Shaping a minibinder against a Ruminococcus M48 family metallopeptidase

The target, possibly a single domain of the peptidase: MAGVKEKHTVLTSDGAQDYILERKNVKNINLRVKPDCTIYVSAPNRVSVREIESFIRSRSRYIRRATEYFRTRPKTERTELKYVSGEKIKLLGTDVEIKVVQDTSEYSERDGSNLYIHVKDKDNEERRKKLFSAWLDEICREIFTEVMHDVYEKFSEYSLMFPQLKLRTMTSRWGSCHPYKKIITLNRRLIEAPRHCIEQVVAHEFCHFVHPDHSKDFYALLQRIYPEWRYSKAVLESLVVL

The starting binder, 78 residues long: MTKKEKIERNMIYLYSPLDDENDLGSSISEEEYDSVSSVKFFVDAISVIEDLEEELASGNLTEEEKKEDEELLKQLLQ

Backbone model:
């Protein structure tokens, strides 16, 4: 439910911080940093501006980090694929070039640094997209499942059930975990990064089965399970822009 | 089953690029939530709420994906 938007400025230890206050029929206060570095705060009517600004001050480090993330991440406008010959994709950190081939059979097949999309009608973009997407899903399931098995072995002391894999293409997150249903959802975009980046994300999601919130215990477990996780996280963030 | 236990059984935990070991998220207890003087805060890295709303509006989601995004929105906006 959209509410009134008001512009405000609060003085923080980092100087003046502008934000947009939205009064909504919600129970919680939500602070968001948008990609243009604009700060939005959603709050119920009963919470005073003074309380909201106290919260904003307490989150100055988060705001600095989010702002720096958006300002310094690779400035790459991801061009929407048309699935034509000459287009390049990333696969496990390497370039793969699309080659559209007219054929009586329809399928996609990778050979070295090339992905061949075999289609009856080369001008049919919808069909090229379907064949590419089917191939991508097959590769994602193969690689992600293999990584999940490798990581699962490291959790043997917790007697976990092997979780179900779901694939999604998501704009704001690498993945998610539903501990009760035993589902890990992974972003298809992860396939663009080297395997160790995928391993780090999978290890992160498995930690949610043991420590659901991002607590000190969560990160202590992640450190034990995947000691190089900070490096892999940094590499992933440098290579894949969501 | 208590309300807290039911909520916990339906929780989905996210991993976003801005998650950081030094910026731990906050949660509120039911007692703190009912207080008029103090409400714990959620910090939404990379505007996850707005991205979920955009995904739901896109027309590109399966029914299962729509349900997942709707439950996530409820979780984040509660």
């Amino acid at each position: 439910m959209a509410g009134v938007k008001e512009k405000h400025t609060v003085l923080t230890s980092d100087g003046a911080q502008d934000y947009i206050l939205e009064r909504k029929n919600v129970k919680n206060i939500n602070l968001r940093v948008k990609p243009d570095c604009t700060i939005y705060v959603s709050a119920p009517n009963r919470v005073s501006v003074r309380e909201i600004e106290s919260f904003i001050r307490s989150r100055s480090r988060y705001i600095r980090r989010a702002t720096e993330y958006f300002r310094t991440r690779p400035k790459t406008e991801r061009t929407e694929l048309k699935y034509v010959s000459g287009e390049k994709i990333k696969l496990l950190g390497t370039d793969v070039e699309i080659k559209v081939v007219q054929d009586t059979s329809e399928y996609s097949e990778r050979d070295g640094s090339n992905l061949y999309i075999h289609v009856k009608d080369k001008d049919n973009e919808e069909r090229r997209k379907k064949l590419f997407s089917a191939w991508l899903d097959e590769i994602c399931r193969e690689i992600f499942t293999e990584v999940m098995h490798d990581v699962y072995e490291k959790f043997s002391e917790y007697s976990l059930m092997f979780p179900q894999l779901k694939l999604r293409t998501m704009t704001s997150r690498w993945g998610s975990c539903h501990p009760y249903k035993k589902i890990i959802t992974l972003n298809r975009r992860l396939i663009e990064a080297p395997r160790h980046c995928i391993e780090q994300v999978v290890a992160h999601e498995f930690c949610h089965f043991v420590h659901p919130d991002h607590s000190k215990d969560f990160y202590a477990l992640l450190q034990r399970i995947y000691p190089e996780w900070r490096y892999s996280k940094a590499v992933l963030e440098s290579l894949v822009v969501l | 089953m208590t309300k807290k236990e039911k909520i916990e059984r339906n929780m989905i935990y996210l991993y976003s690029p801005l998650d950081d070991e030094n910026d731990l998220g906050s949660s509120i207890s039911e007692e703190e939530y009912d207080s008029v003087s103090s409400v714990k805060f959620f910090v939404d890295a990379i505007s996850v709420i707005e991205d979920l709303e955009e995904e739901l509006a896109s027309g590109n989601l399966t029914e299962e994906e729509k349900k997942e995004d709707e439950e996530l929105l409820k979780q984040l906006l509660q």

The site combines an exposed strand with aromatic and basic patches. Binder Y13 and Y15 pair their backbones with the target strand spanning W174 to C177. The following binder loop rests P17 and L18 against target Y69 and offers acidic side chains to target R61, R65 and R230.

All structures and outcomes here are computational predictions, judged at the interface, rather than measurements. Each trial alters the template, meaning the best design so far, and is compared with it.

Trial 1 makes V36S, D44V and A45G. V36 grazes target R46 and E51, D44 lies against target R32, and the A45 backbone hydrogen-bonds to target Y62. The combination is computed to be favorable and becomes the template. V44 contacts target N30 and makes backbone hydrogen bonds to target L31 and Y62, while S36 and G45 touch little. Valine's preference for strands may help the pairing, though no change is isolated.

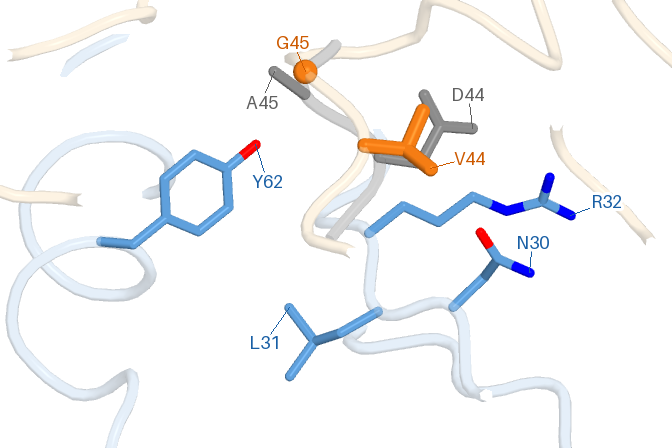
D44V and A45G near target N30, L31, R32 and Y62, with old side chains gray, new ones orange and target residues blue. Here and below, any dashes link polar atoms that lie close in one sampled model; the text follows the consensus of the predictions, so the two can differ.

Trial 2 makes R9I, Y15R and S26D. R9 hydrogen-bonds to target Y180, Y15 nestles among target W174, Q200, V201 and H204, and S26 has no lasting partner. The result is computed to be strongly unfavorable. The binder shifts, R15 sits near the like charge of target R73, and both positions 13 and 15 lose their strand pairing. D26 gains a salt bridge to target R59, but losing the aromatic anchor probably outweighs it.

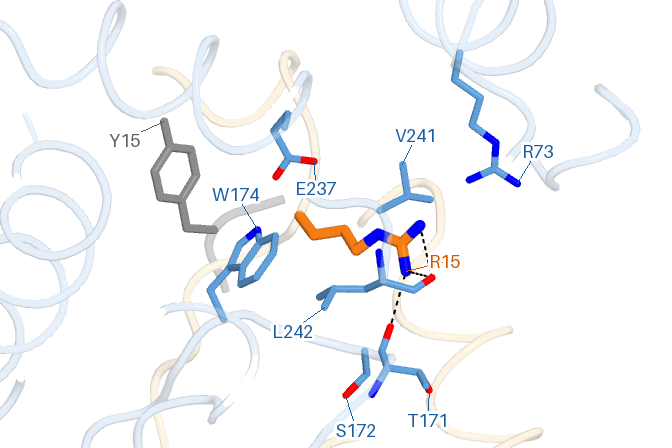
Y15R with target R73, T171, W174 and L242.

Trial 3 makes S16A, E55M and L61V. S16 brushes target S172 to W174, E55 forms salt bridges with target R168 and R173, and L61 grazes that same R168. These changes are computed to be strongly unfavorable. The binder cannot be placed reliably, so there are no new contacts to explain why.

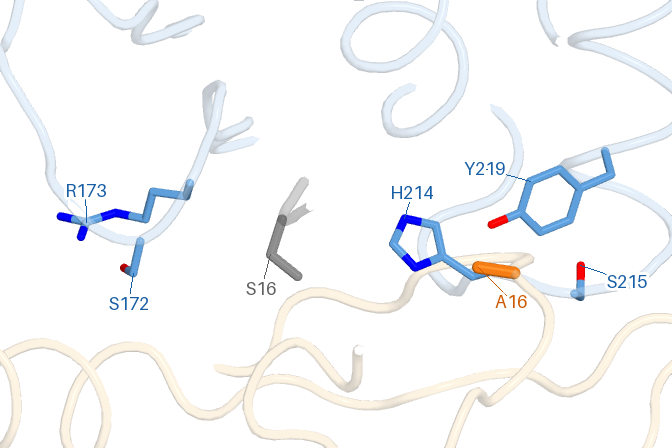
S16A overlaid on the template's pose, near target S172, R173 and H214.

Trial 4 pairs L18Y with G45S. L18 lies against target A66 and Y69 and bonds through its backbone to target R65, while G45 skims target Y62. The pair is computed to be unfavorable. Y18 keeps only the Y69 contact, and S45 adds nothing. The ring may fit this helical surface less well than leucine.

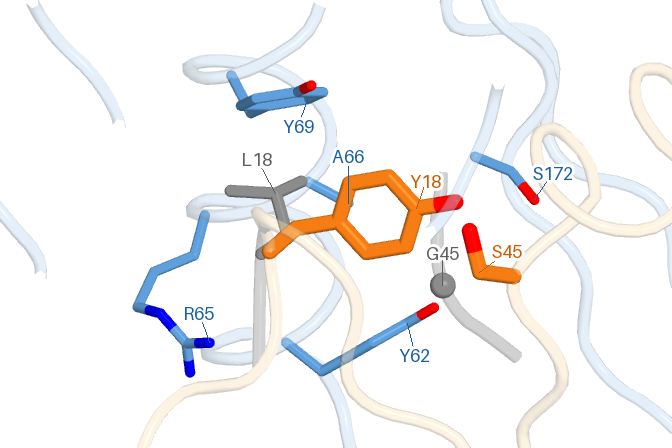
L18Y and G45S with target Y62, R65, A66 and Y69.

Trial 5 makes E50L and L77M. E50 forms salt bridges with target R32 and K34, and L77 lightly touches target V26, N30 and R32. Together they are computed to be unfavorable. L50 still meets K34 but cannot pair with its charge, a plausible cost, and binder I46 leaves target A66 and F70.

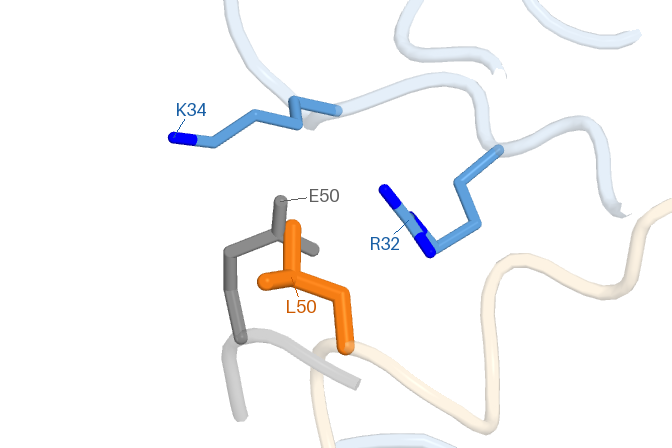
E50L beside target R32 and K34.

Trial 6 makes L72Q alone, at a helical position that just reaches target R173. It is computed to be unfavorable. Q72 has no stable target contact, and binder I46 loses target A66. The contacts explain little, although leucine might support the binder's own fold.

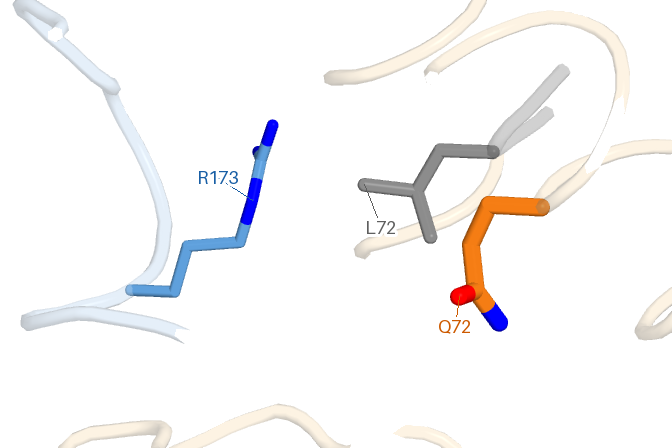
L72Q beside target R173.

Trial 7 makes L24K, where the loop leucine rests on target S215 and Y219. The change is computed to be about neutral, and the template stays. K24 only grazes target R59, suggesting that the leucine's contacts are dispensable.

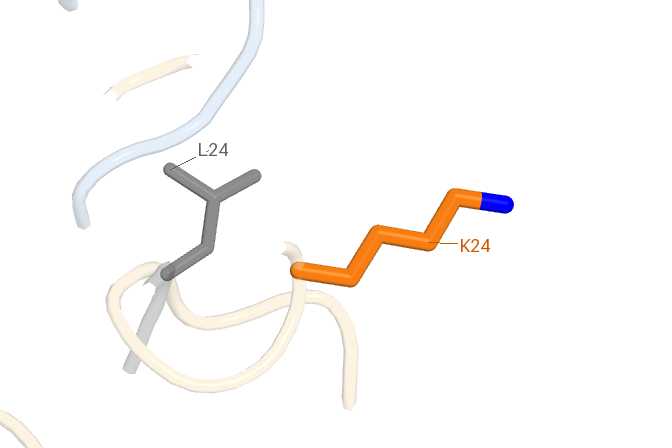
L24K, with no target residue close enough to draw.

Trial 8 combines L24E with E50K, replacing that same leucine and the glutamate paired with target R32 and K34. This is computed to be strongly unfavorable, and no dependable placement emerges. Repulsion between K50 and the basic patch is a reasonable guess, without contacts to confirm it.

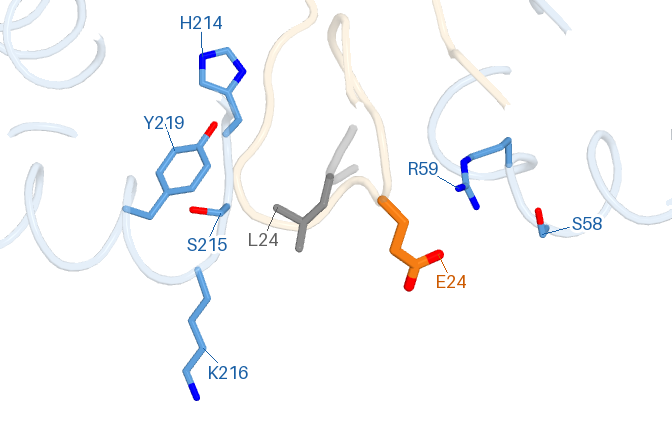
L24E with target R59, S215, K216 and Y219.

Trial 9 makes E21R and E55A. E21 touches target Y219 and W229 and pairs with target R230, while E55 pairs with target R168 and R173. The net effect is computed to be about neutral, so neither is kept. R21 stays on Y219 despite the nearby positive R230, and A55 loses contact. Those salt bridges may matter little, or gains such as a backbone bond from L18 to target E237 may compensate.

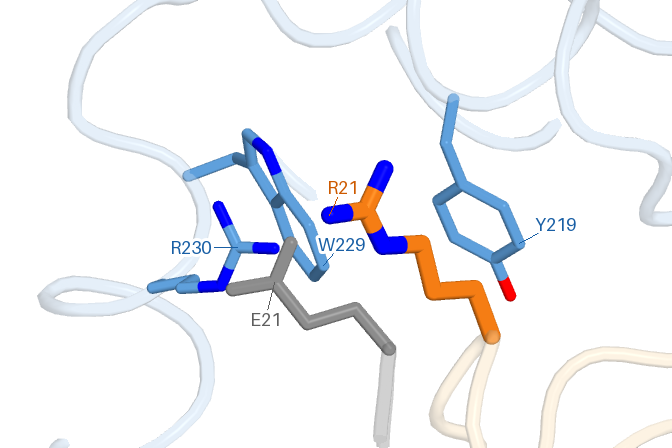
E21R with target Y219, W229 and R230.

Trial 10 makes L24E and V39D. L24 rests on target S215 and Y219, and V39, in another loop, on target N28, I29 and V47. Computed to be favorable, this pair enters the template. E24 just reaches target R61 and D39 has no steady partner, but the binder shifts, bonding its R9 backbone to target H178 and bringing I12 against target C177. The gain may come from that repositioning. It also makes E50K the likelier problem in trial 8.

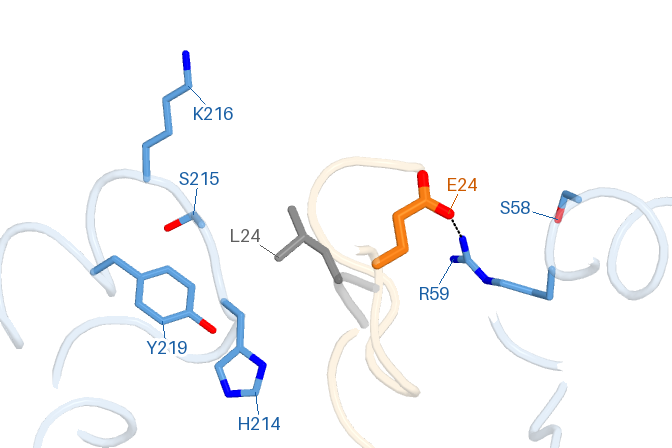
L24E with target S58, R59, S215 and Y219.

Trial 11 makes two helical changes, Y33F and D51Y. Y33 brushes target V47 and E51, and D51 forms a salt bridge with target R173. The result is computed to be favorable, and both carry forward. The binder moves again, with F33 against target I29 and E51, and Y51 lying on target R173 and hydrogen-bonding to target S176. Closer packing by either ring could account for the gain.

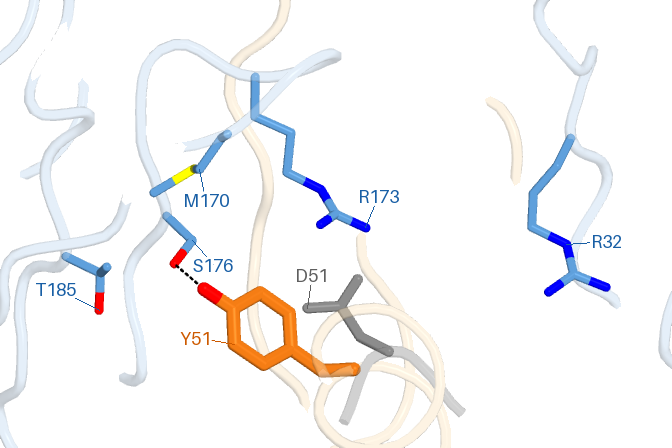
D51Y with target M170, R173 and S176.

Trial 12 makes L18W, D23V and E50I. L18 contacts target A66, Y69 and F70, D23 pairs with target R61 and R65, and E50 now hydrogen-bonds to target S42. The set is computed to be unfavorable. W18 and V23 both lie against target Y62 and R65, while I50 has no partner. The salt bridges from position 23 vanish, as does that between binder D20 and target R61, so added bulk seems a poor exchange for charge pairing.

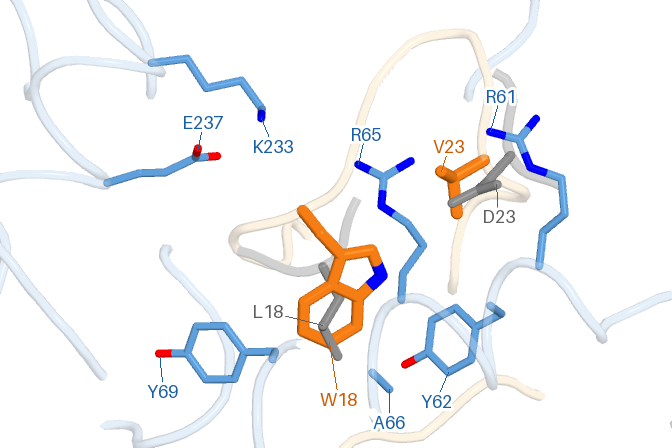
L18W and D23V with target R61, Y62, R65 and Y69.

Trial 13 makes L14P and S16D. L14, between the binder's two strand tyrosines, rests on target R173, and S16 skims target S172 to W174. This variant is computed to be strongly unfavorable. The binder shifts and loses contacts with target H178 and Y180, and neither new residue settles against the target. Proline lacks an amide hydrogen and probably distorts the strand, though D16 may contribute.

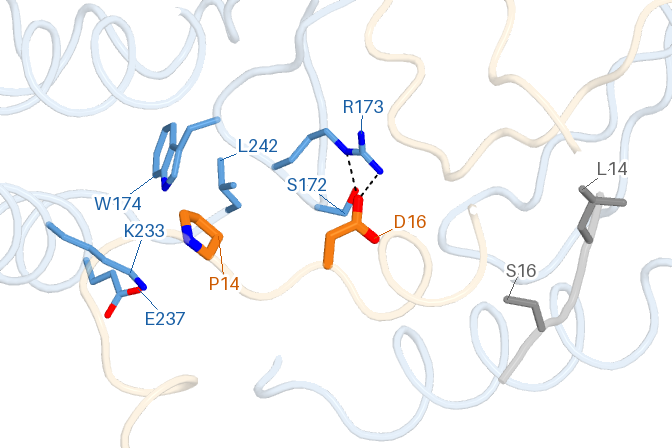
L14P and S16D with target S172, R173, W174 and K233.

Trial 14 makes D23E, G25D and E55F. D23 pairs with target R61 and R65, the G25 backbone bonds to target R59, and E55 pairs with target R168. Their joint effect is computed to be strongly unfavorable. In the shifted complex, F55 meets target R168 and M170, but E23 and D25 hold nothing. The loop may depend on aspartate's short reach or glycine's flexibility as well as on charge.

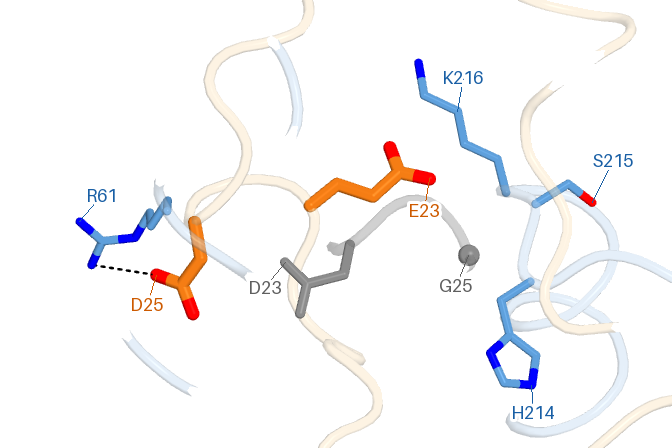
D23E and G25D with target R61, H214, S215 and K216.

Trial 15 makes only D20S, at a loop position salt-bridged to target R61 and R65. It is computed to be unfavorable. S20 merely brushes target R65 and Y219. Because the change stands alone, it is the clearest evidence that these arginines favor an acidic partner.

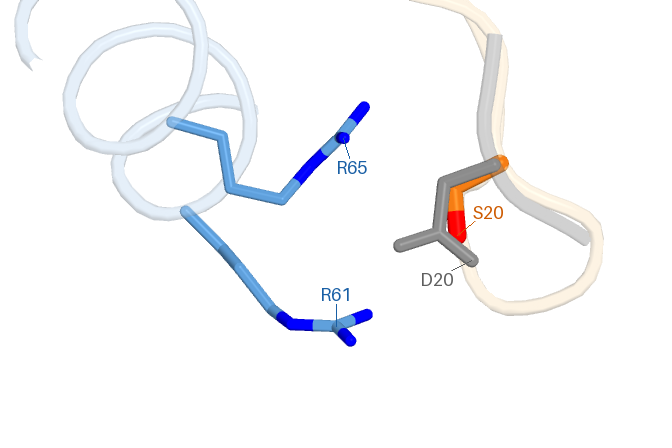
D20S beside target R61 and R65.

Trial 16 makes D34E, lengthening a helical side chain paired with target R46. The change is computed to be favorable and joins the template. E34 has no steady target contact, but binder E30 gains a hydrogen bond to target H178, and D23 packs against target R61. The benefit looks indirect, perhaps arising from glutamate's greater preference for helices.

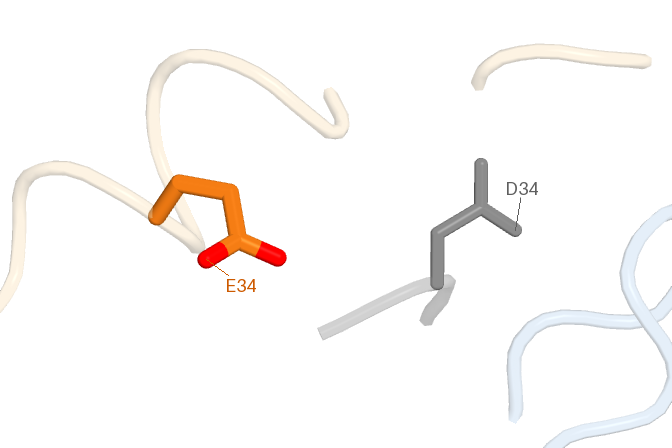
D34E, with no target residue within drawing range.

Trial 17 makes L18E, S38A and V44Y. L18 lies on target Y62, A66 and Y69, S38 has no regular partner, and V44 contacts target L31, R59 and Y62. The combination is computed to be strongly unfavorable. Y44 keeps the backbone pairing with L31 and A38 grazes target T169 and M170, but E18 disengages and the binder shifts. Putting a charge on a largely nonpolar patch is a likely cause.

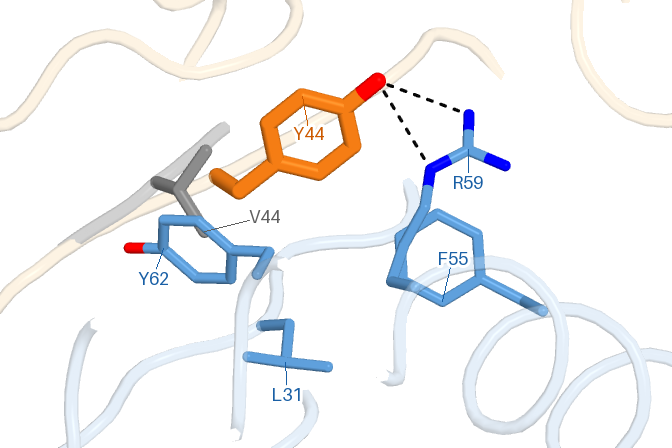
V44Y with target L31, F55, R59 and Y62.

Trial 18 makes R9L and D69Y. R9 touches and hydrogen-bonds to target Y180, while D69 pairs with target R50 beside the acidic target E51. These changes are computed to be unfavorable. L9 still touches Y180 and Y69 touches E51, but the hydrogen bond and salt bridge are gone. Either loss could explain the result.

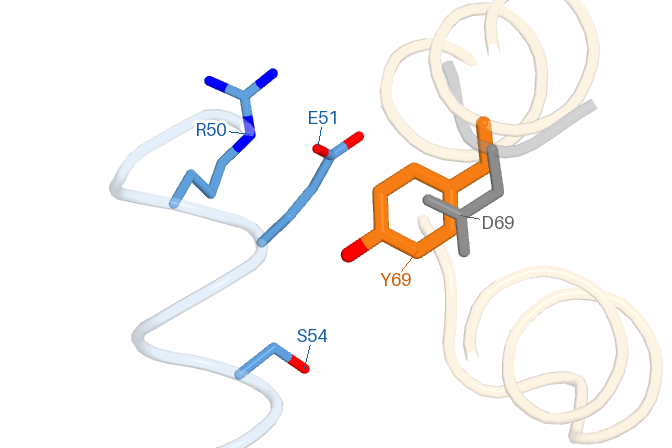
D69Y with target R50, E51 and S54.

The best design is the template from trial 16, carrying L24E, Y33F, D34E, V36S, V39D, D44V, A45G and D51Y. Relative to the start it is computed to be strongly favorable, and its interface is predicted with confidence.

Its sequence: MTKKEKIERNMIYLYSPLDDENDEGSSISEEEFESSSSDKFFVVGISVIEYLEEELASGNLTEEEKKEDEELLKQLLQ

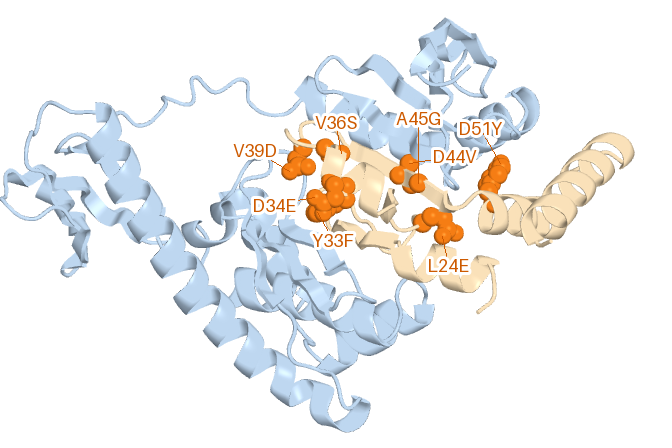
The whole final complex, with the target pale blue, the binder pale orange and side chains that differ from the start as orange spheres.

The predictions favor a binder that keeps Y13 and Y15 on an unbroken strand paired with target W174 to C177, with the Y15 ring against target W174, V201 and H204. They favor a compact hydrophobic side chain, leucine, at position 18 against target A66 and Y69, and aspartates at 20 and 23 facing target R61 and R65. Valine at 44 suits the pairing with target L31, and arginine at 9 supplies a hydrogen bond to target Y180. Of these positions, only 20 is tested alone.

Other preferences are less certain because the modelled contacts move. In the final complex, binder D39 pairs with target R168 and R173, and Y51 lies against target I29, S54 and F55. Keeping binder E50 and L72 is also favored, although E50 no longer makes its early salt bridges, whereas position 24 tolerates either charge. The changes to avoid, judging mostly from combined trials, are proline in the paired strand, charge at 15 or 18, larger rings at 18, and loss of the loop aspartates that meet the target's arginines.